Interviewer: The target is 3-oxoacyl-ACP reductase from Pseudomonadota, with this sequence: MGGLNILVNNPSGFGRSDDEDGWQVGIDVDLMALVRASWTAVPFIEKSGGGSIIHTSSISGLTSSLRTPPYGAVKAAVIQYTKTQALQLASKNIRVNCIAPGSIDFPGGTWDDAKKNNPKLYAGIQSSIPFGRLGRPEEVAKLAVFLASDAASWVTGETVAVDGGQML

The starting minibinder is: MSPVRVDPIRRAALVFGDRIVPVRAQFIELDDGLTLLEVDPLPVDPPDLDDYDPVMEQETDGIRPGIYVERER

Designer: All the structures and binding effects discussed here are computed predictions, not measurements.

Interviewer: The first step is p.Thr60Val, in the binder's fifth strand, where threonine has no steady contact with the target. What happens?

Designer: The design is predicted to bind more tightly and becomes the reference, the design that further swaps build on. Val60 rests against Pro43 in a target helix, as binder Pro65 now does too. Valine has a methyl where threonine has a hydroxyl, which probably suits the nonpolar proline ring better.

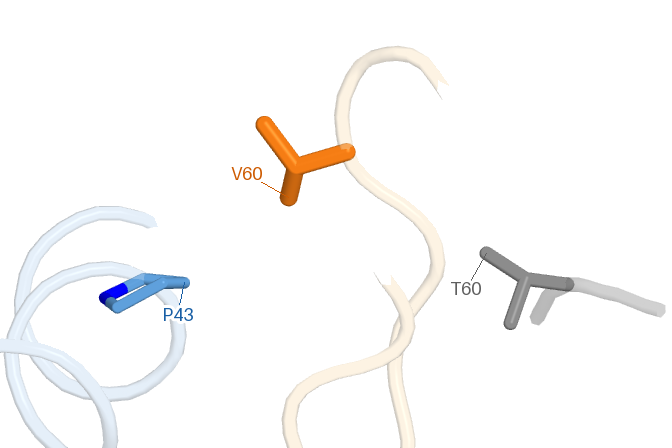
The p.Thr60Val swap beside target Pro43, with the old binder laid onto the new pose, the old side chain gray, the new one orange and the target's residues blue. In every panel, a dashed line is a polar contact in that particular model; the discussion ignores those that don't recur across predictions.

Interviewer: What about p.Leu36Phe? This fourth-strand leucine lies against target Ile6 and Val8.

Designer: The modelled interaction gets weaker, so leucine stays. Phenylalanine meets the same residues and reaches nothing new. Its rigid ring may fit less well over these branched side chains, where binder and target strands pair.

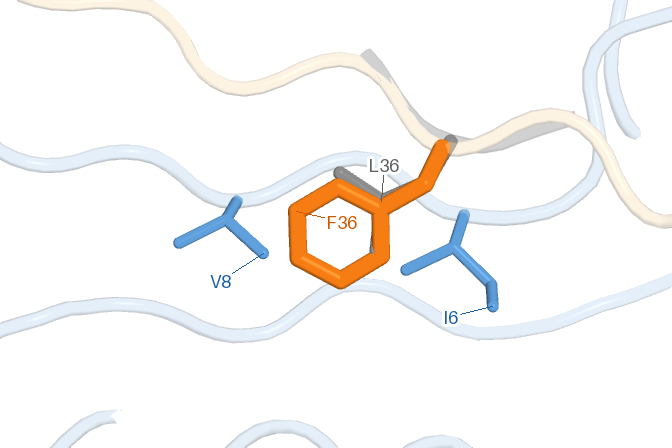
The p.Leu36Phe swap with target Ile6 and Val8.

Interviewer: This step combines p.Phe16Leu and p.Leu37Phe. Binder Phe16, in the second strand, touches target Trp39. Binder Leu37, in the fourth, touches target Leu7 and forms backbone hydrogen bonds with Ile6 and Val8. How does the pair fare?

Designer: It is predicted to bind more weakly, and neither swap is kept. Leu16 contacts target Arg36, Trp39 and Thr40. Phe37 retains the backbone bonds but leans on target Leu4 instead of Leu7. A poorer fit for the larger ring is plausible, though the effects of the two swaps can't be separated.

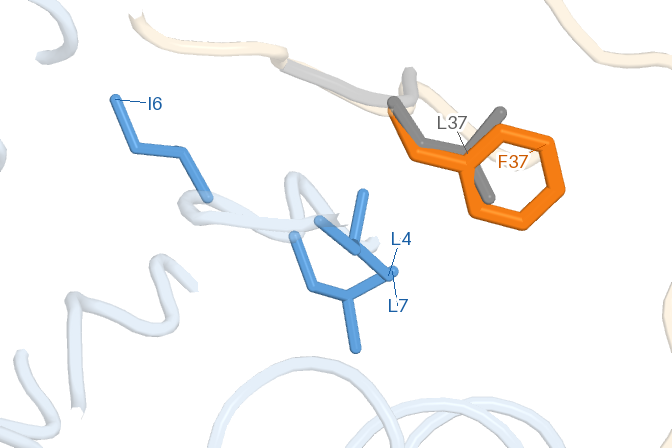
The p.Leu37Phe swap among target Leu4, Ile6 and Leu7.

Interviewer: Further along the fourth strand, Asp40 touches target Asn10 and hydrogen-bonds to it. What does p.Asp40Ser do?

Designer: Predicted binding is about the same, and the reference keeps aspartate. Serine still touches Asn10 but lacks the hydrogen bond, which suggests that this bond adds little. An exposed polar group can often bond to water just as well.

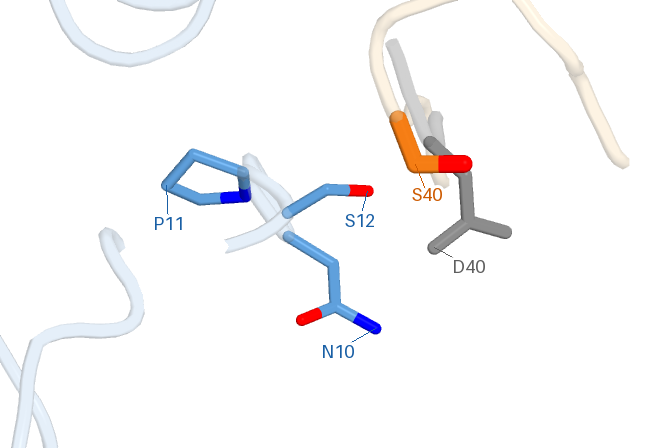
The p.Asp40Ser swap near target Asn10, Pro11 and Ser12.

Interviewer: And p.Val15Arg with p.Pro65Val? Binder Val15, in the second strand, only grazes target Thr40, while Pro65, in the sixth, sits against target Pro43 and Phe44.

Designer: Together they make the modelled interaction stronger, and both enter the reference. Arg15 still makes little contact with Thr40, whereas Val65 settles against Thr40 and Phe44. Valine suits a strand better than proline and may fit this helical surface well, but neither swap is tested alone, so neither can take the credit.

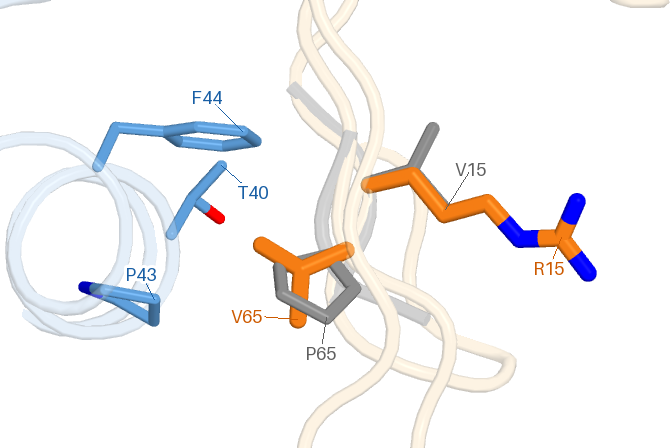
The p.Pro65Val and p.Val15Arg swaps with target Thr40, Pro43 and Phe44.

Interviewer: Arg19, in the binder's third strand, lies against target Arg36, bringing like charges close. What comes of p.Arg19Lys?

Designer: There is no appreciable change in predicted binding, so arginine remains. Lysine also lies against Arg36 and is also positive, so it presumably preserves any repulsion along with the contact.

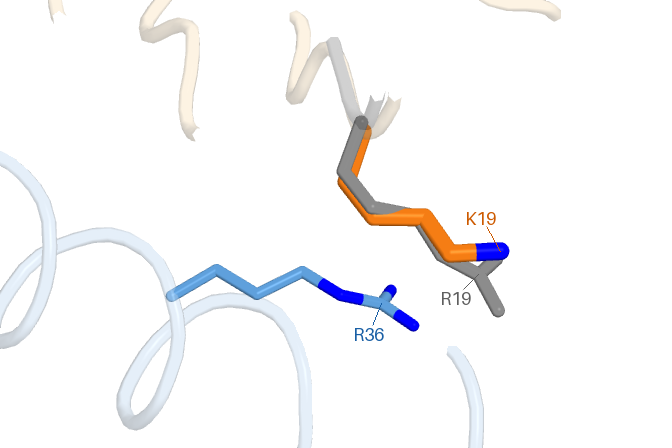
The p.Arg19Lys swap beside target Arg36.

Interviewer: How about p.Val65Asp, replacing the valine that touches target Thr40 and Phe44?

Designer: That design is predicted to bind more weakly and is set aside. Asp65 hardly reaches Phe44. Binder Gln58 and Val60 also lose contact with target Pro43, and binder Ile67 with Phe44, although Gln58 gains a hydrogen bond to target Lys47. A carboxylate is costly to strip of water, and it probably unsettles this largely nonpolar patch.

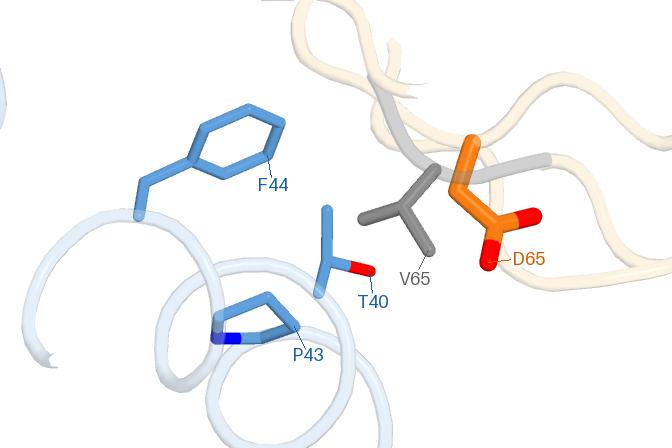
The p.Val65Asp swap with target Thr40, Pro43 and Phe44.

Interviewer: In the current reference, binder Asp40 touches target Asn10, Pro11 and Ser12, and hydrogen-bonds to both the side chain and backbone of Ser12. What follows from p.Asp40Thr?

Designer: The modelled interaction holds about level, and the reference is unchanged. Threonine replaces those contacts with a hydrogen bond to the backbone of Asn10. Taken with the serine result, this suggests that several small polar residues serve equally well here.

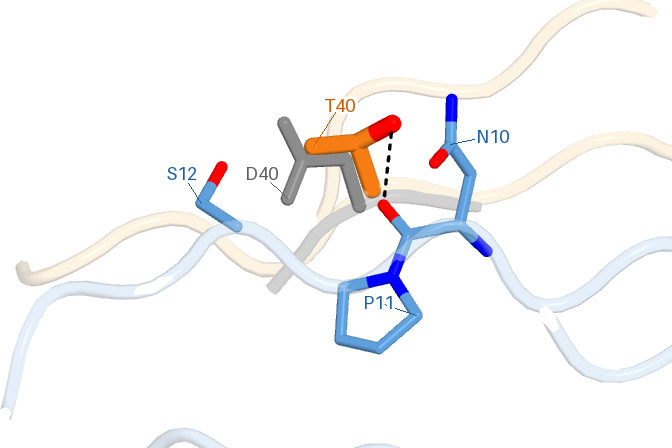
The p.Asp40Thr swap near target Asn10, Pro11 and Ser12.

Interviewer: What does p.Phe16Lys do, where the binder's ring rests on target Trp39?

Designer: It leaves predicted binding much as it is, and phenylalanine stays. Lysine only brushes target Trp39 and Thr40, so the aromatic contact seems dispensable. That makes p.Leu37Phe the likelier cause of the earlier paired loss, without proving it.

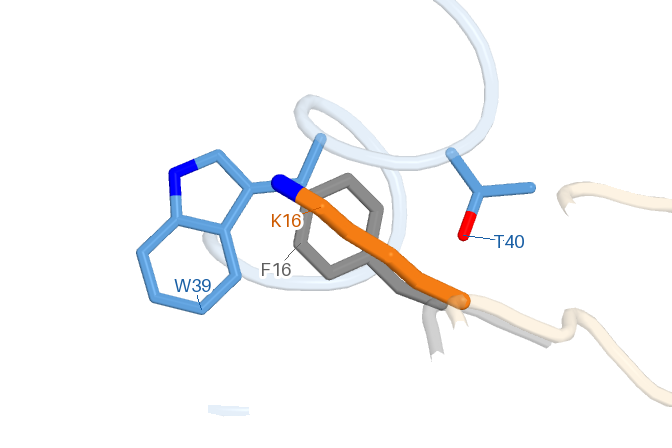
The p.Phe16Lys swap beside target Trp39 and Thr40.

Interviewer: In the binder's fifth strand, Gln58 contacts target Pro43 and Phe44. What about p.Gln58Met?

Designer: The two designs are predicted to bind about equally, so the swap isn't carried forward. Methionine keeps both contacts and also reaches target Lys47. Touching a flexible lysine side chain may simply be worth little.

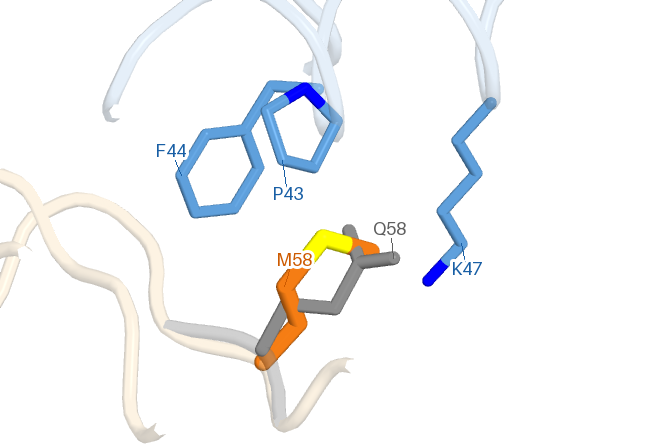
The p.Gln58Met swap with target Pro43, Phe44 and Lys47.

Interviewer: This step pairs p.Phe27Tyr with p.Glu57Asp. Third-strand Phe27 lies on the target's Met1, and fifth-strand Glu57 just skims target Phe44. What is the result?

Designer: The modelled interaction weakens, and both swaps are dropped. Tyr27 still meets the target's Met1, and Asp57 still only skims Phe44. Elsewhere, binder Leu37 loses target Leu7 and binder Gln58 loses target Pro43, but the contacts don't clearly explain the result or single out either swap.

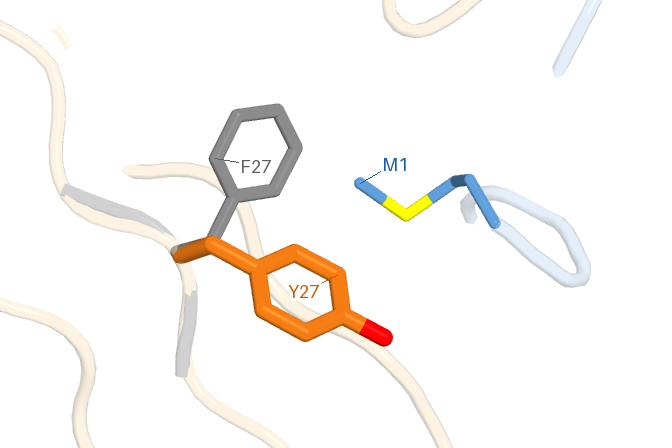
The p.Phe27Tyr swap beside the target's Met1.

Interviewer: Leu30, also in the binder's third strand, makes only glancing contact with target Ile6. What happens with p.Leu30Phe?

Designer: The design is predicted to bind more tightly and becomes the reference. Phe30 reaches Val145 in a target helix. The binder's Met1 also picks up target Ala148, and the backbone of binder Arg15 hydrogen-bonds to target Thr40. The larger ring probably fills nonpolar space that leucine leaves open, unlike at binder position 36, where leucine already makes contact.

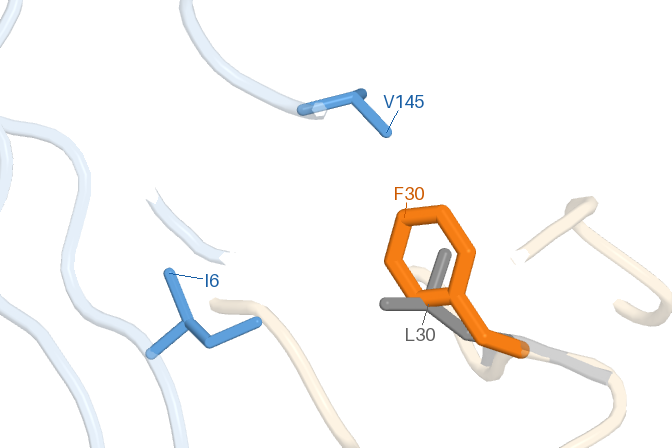
The p.Leu30Phe swap with target Ile6 and Val145.

Interviewer: On this reference, p.Gln58Met comes up again, with glutamine still against target Pro43 and Phe44. How does it compare?

Designer: Once more, predicted binding hardly moves, and glutamine stays. Methionine again adds target Lys47 to those contacts, so in both backgrounds the extra reach brings no evident benefit.

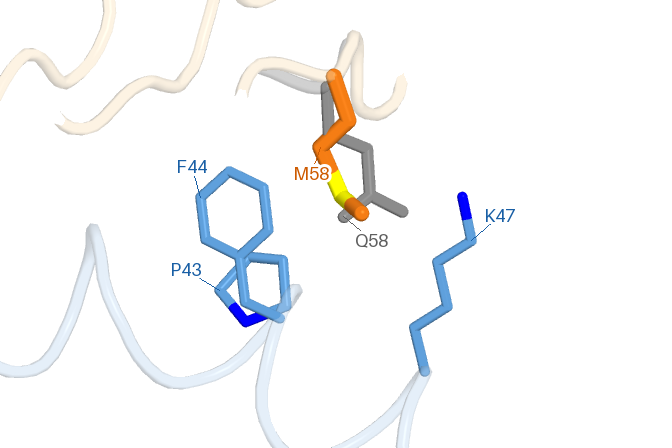
The p.Gln58Met swap near target Pro43, Phe44 and Lys47.

Interviewer: What of p.Met1Gln with p.Leu37Glu? The binder's Met1, in a loop, touches target Val145, Ala148 and Ser149. Its Leu37 sits against target Leu7 while pairing through the backbone with Ile6 and Val8.

Designer: This variant is predicted to bind far more weakly, and the reference stands. It can't be placed reliably on the target, so its contacts are unknown. Both swaps make nonpolar contact residues polar, and a charge within the strand pairing could be especially costly, but either or both may be responsible.

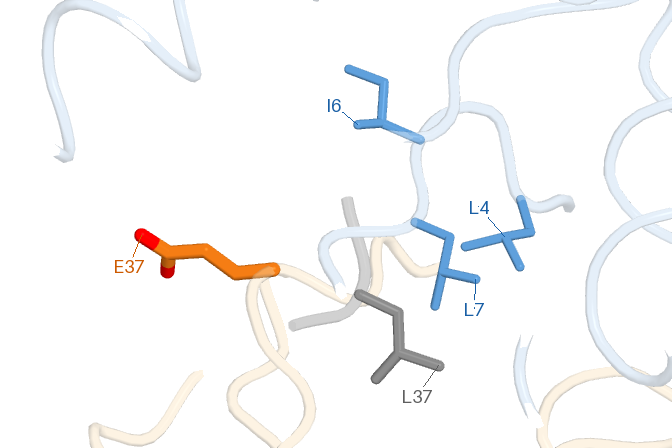
The p.Leu37Glu swap near target Leu4, Ile6 and Leu7, with the variant laid onto the reference's pose.

Interviewer: And p.Phe30Arg with p.Val65Ile? Binder Phe30 touches target Val145, and binder Val65 touches target Thr40 and Phe44.

Designer: The modelled interaction gets weaker, so neither is kept. Arg30 lies against target Ile6 instead of Val145, and the binder's Met1 loses target Ala148 and Ser149. Ile65 keeps Phe44 but trades Thr40 for target Pro43. A charge in place of the ring may disturb the packing around Val145, though the bulkier isoleucine could also contribute.

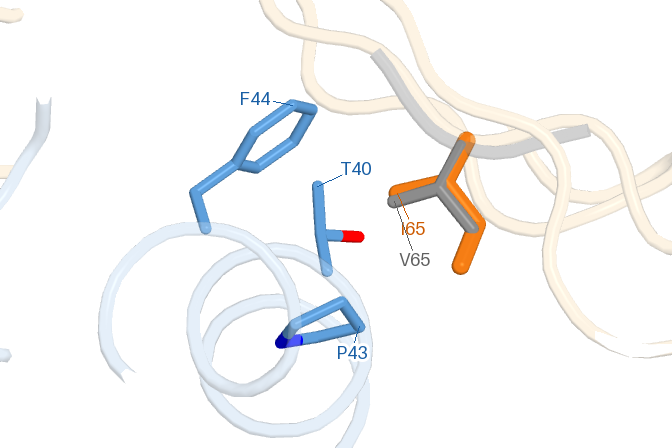
The p.Val65Ile swap with target Thr40, Pro43 and Phe44.

Interviewer: How do p.Phe16Tyr and p.Pro43Ala fare together? Binder Phe16 rests on target Trp39, and the binder's own Pro43, in a loop, on target Phe14.

Designer: Predicted binding is essentially unchanged, and the reference stays. Tyr16 still meets Trp39 and Ala43 still meets Phe14, so both sites appear to tolerate these replacements, at least in combination.

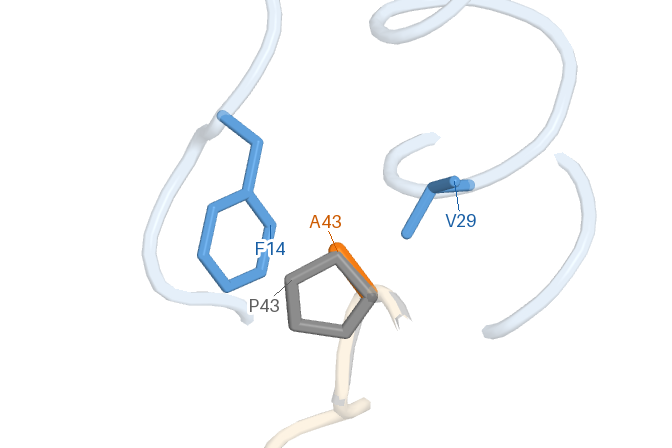
The binder's p.Pro43Ala swap near target Phe14 and Val29.

Interviewer: Which design is best overall?

Designer: The one carrying p.Val15Arg, p.Leu30Phe, p.Thr60Val and p.Pro65Val. It is predicted to bind far more tightly than the start, and its interface is modelled with confidence. Its sequence is: MSPVRVDPIRRAALRFGDRIVPVRAQFIEFDDGLTLLEVDPLPVDPPDLDDYDPVMEQEVDGIRVGIYVERER

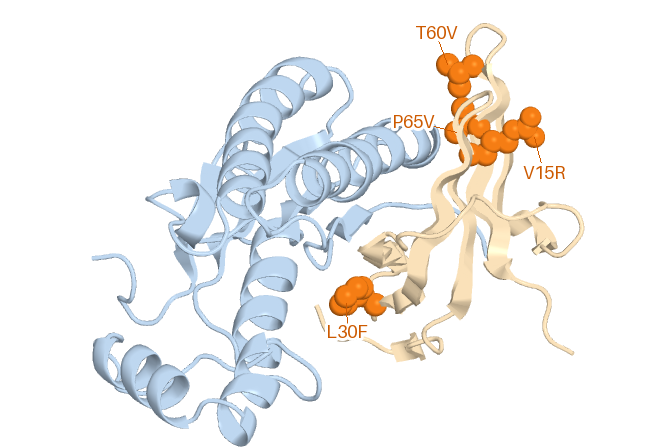
The whole final complex, with the target pale blue, the binder pale orange and the side chains that differ from the start as orange spheres.

Interviewer: So what does this target want from a binder?

Designer: The predictions favor strand pairing flanked by nonpolar packing. Binder Thr35, Leu37 and Val39 form backbone hydrogen bonds along the target from Asn5 to Asn10, with leucine the preferred side chain among those tried at binder positions 36 and 37. On one flank, they favor a large nonpolar ring at position 30, joining the binder's Met1 against target Val145. On the other, they favor compact valines at 60 and 65 against target Thr40, Pro43 and Phe44, although the gain with Val65 can't be separated from that of binder Arg15.

Other binder positions look more tolerant: 16 accepts lysine or tyrosine, 19 either arginine or lysine, 40 small polar residues, and 58 glutamine or methionine. The predictions argue against phenylalanine at 36 and aspartate at 65. With less certainty, because those swaps come in pairs, they also disfavor a ring or a charge at 37, glutamine at 1, arginine at 30 with isoleucine at 65, and tyrosine at 27 with aspartate at 57.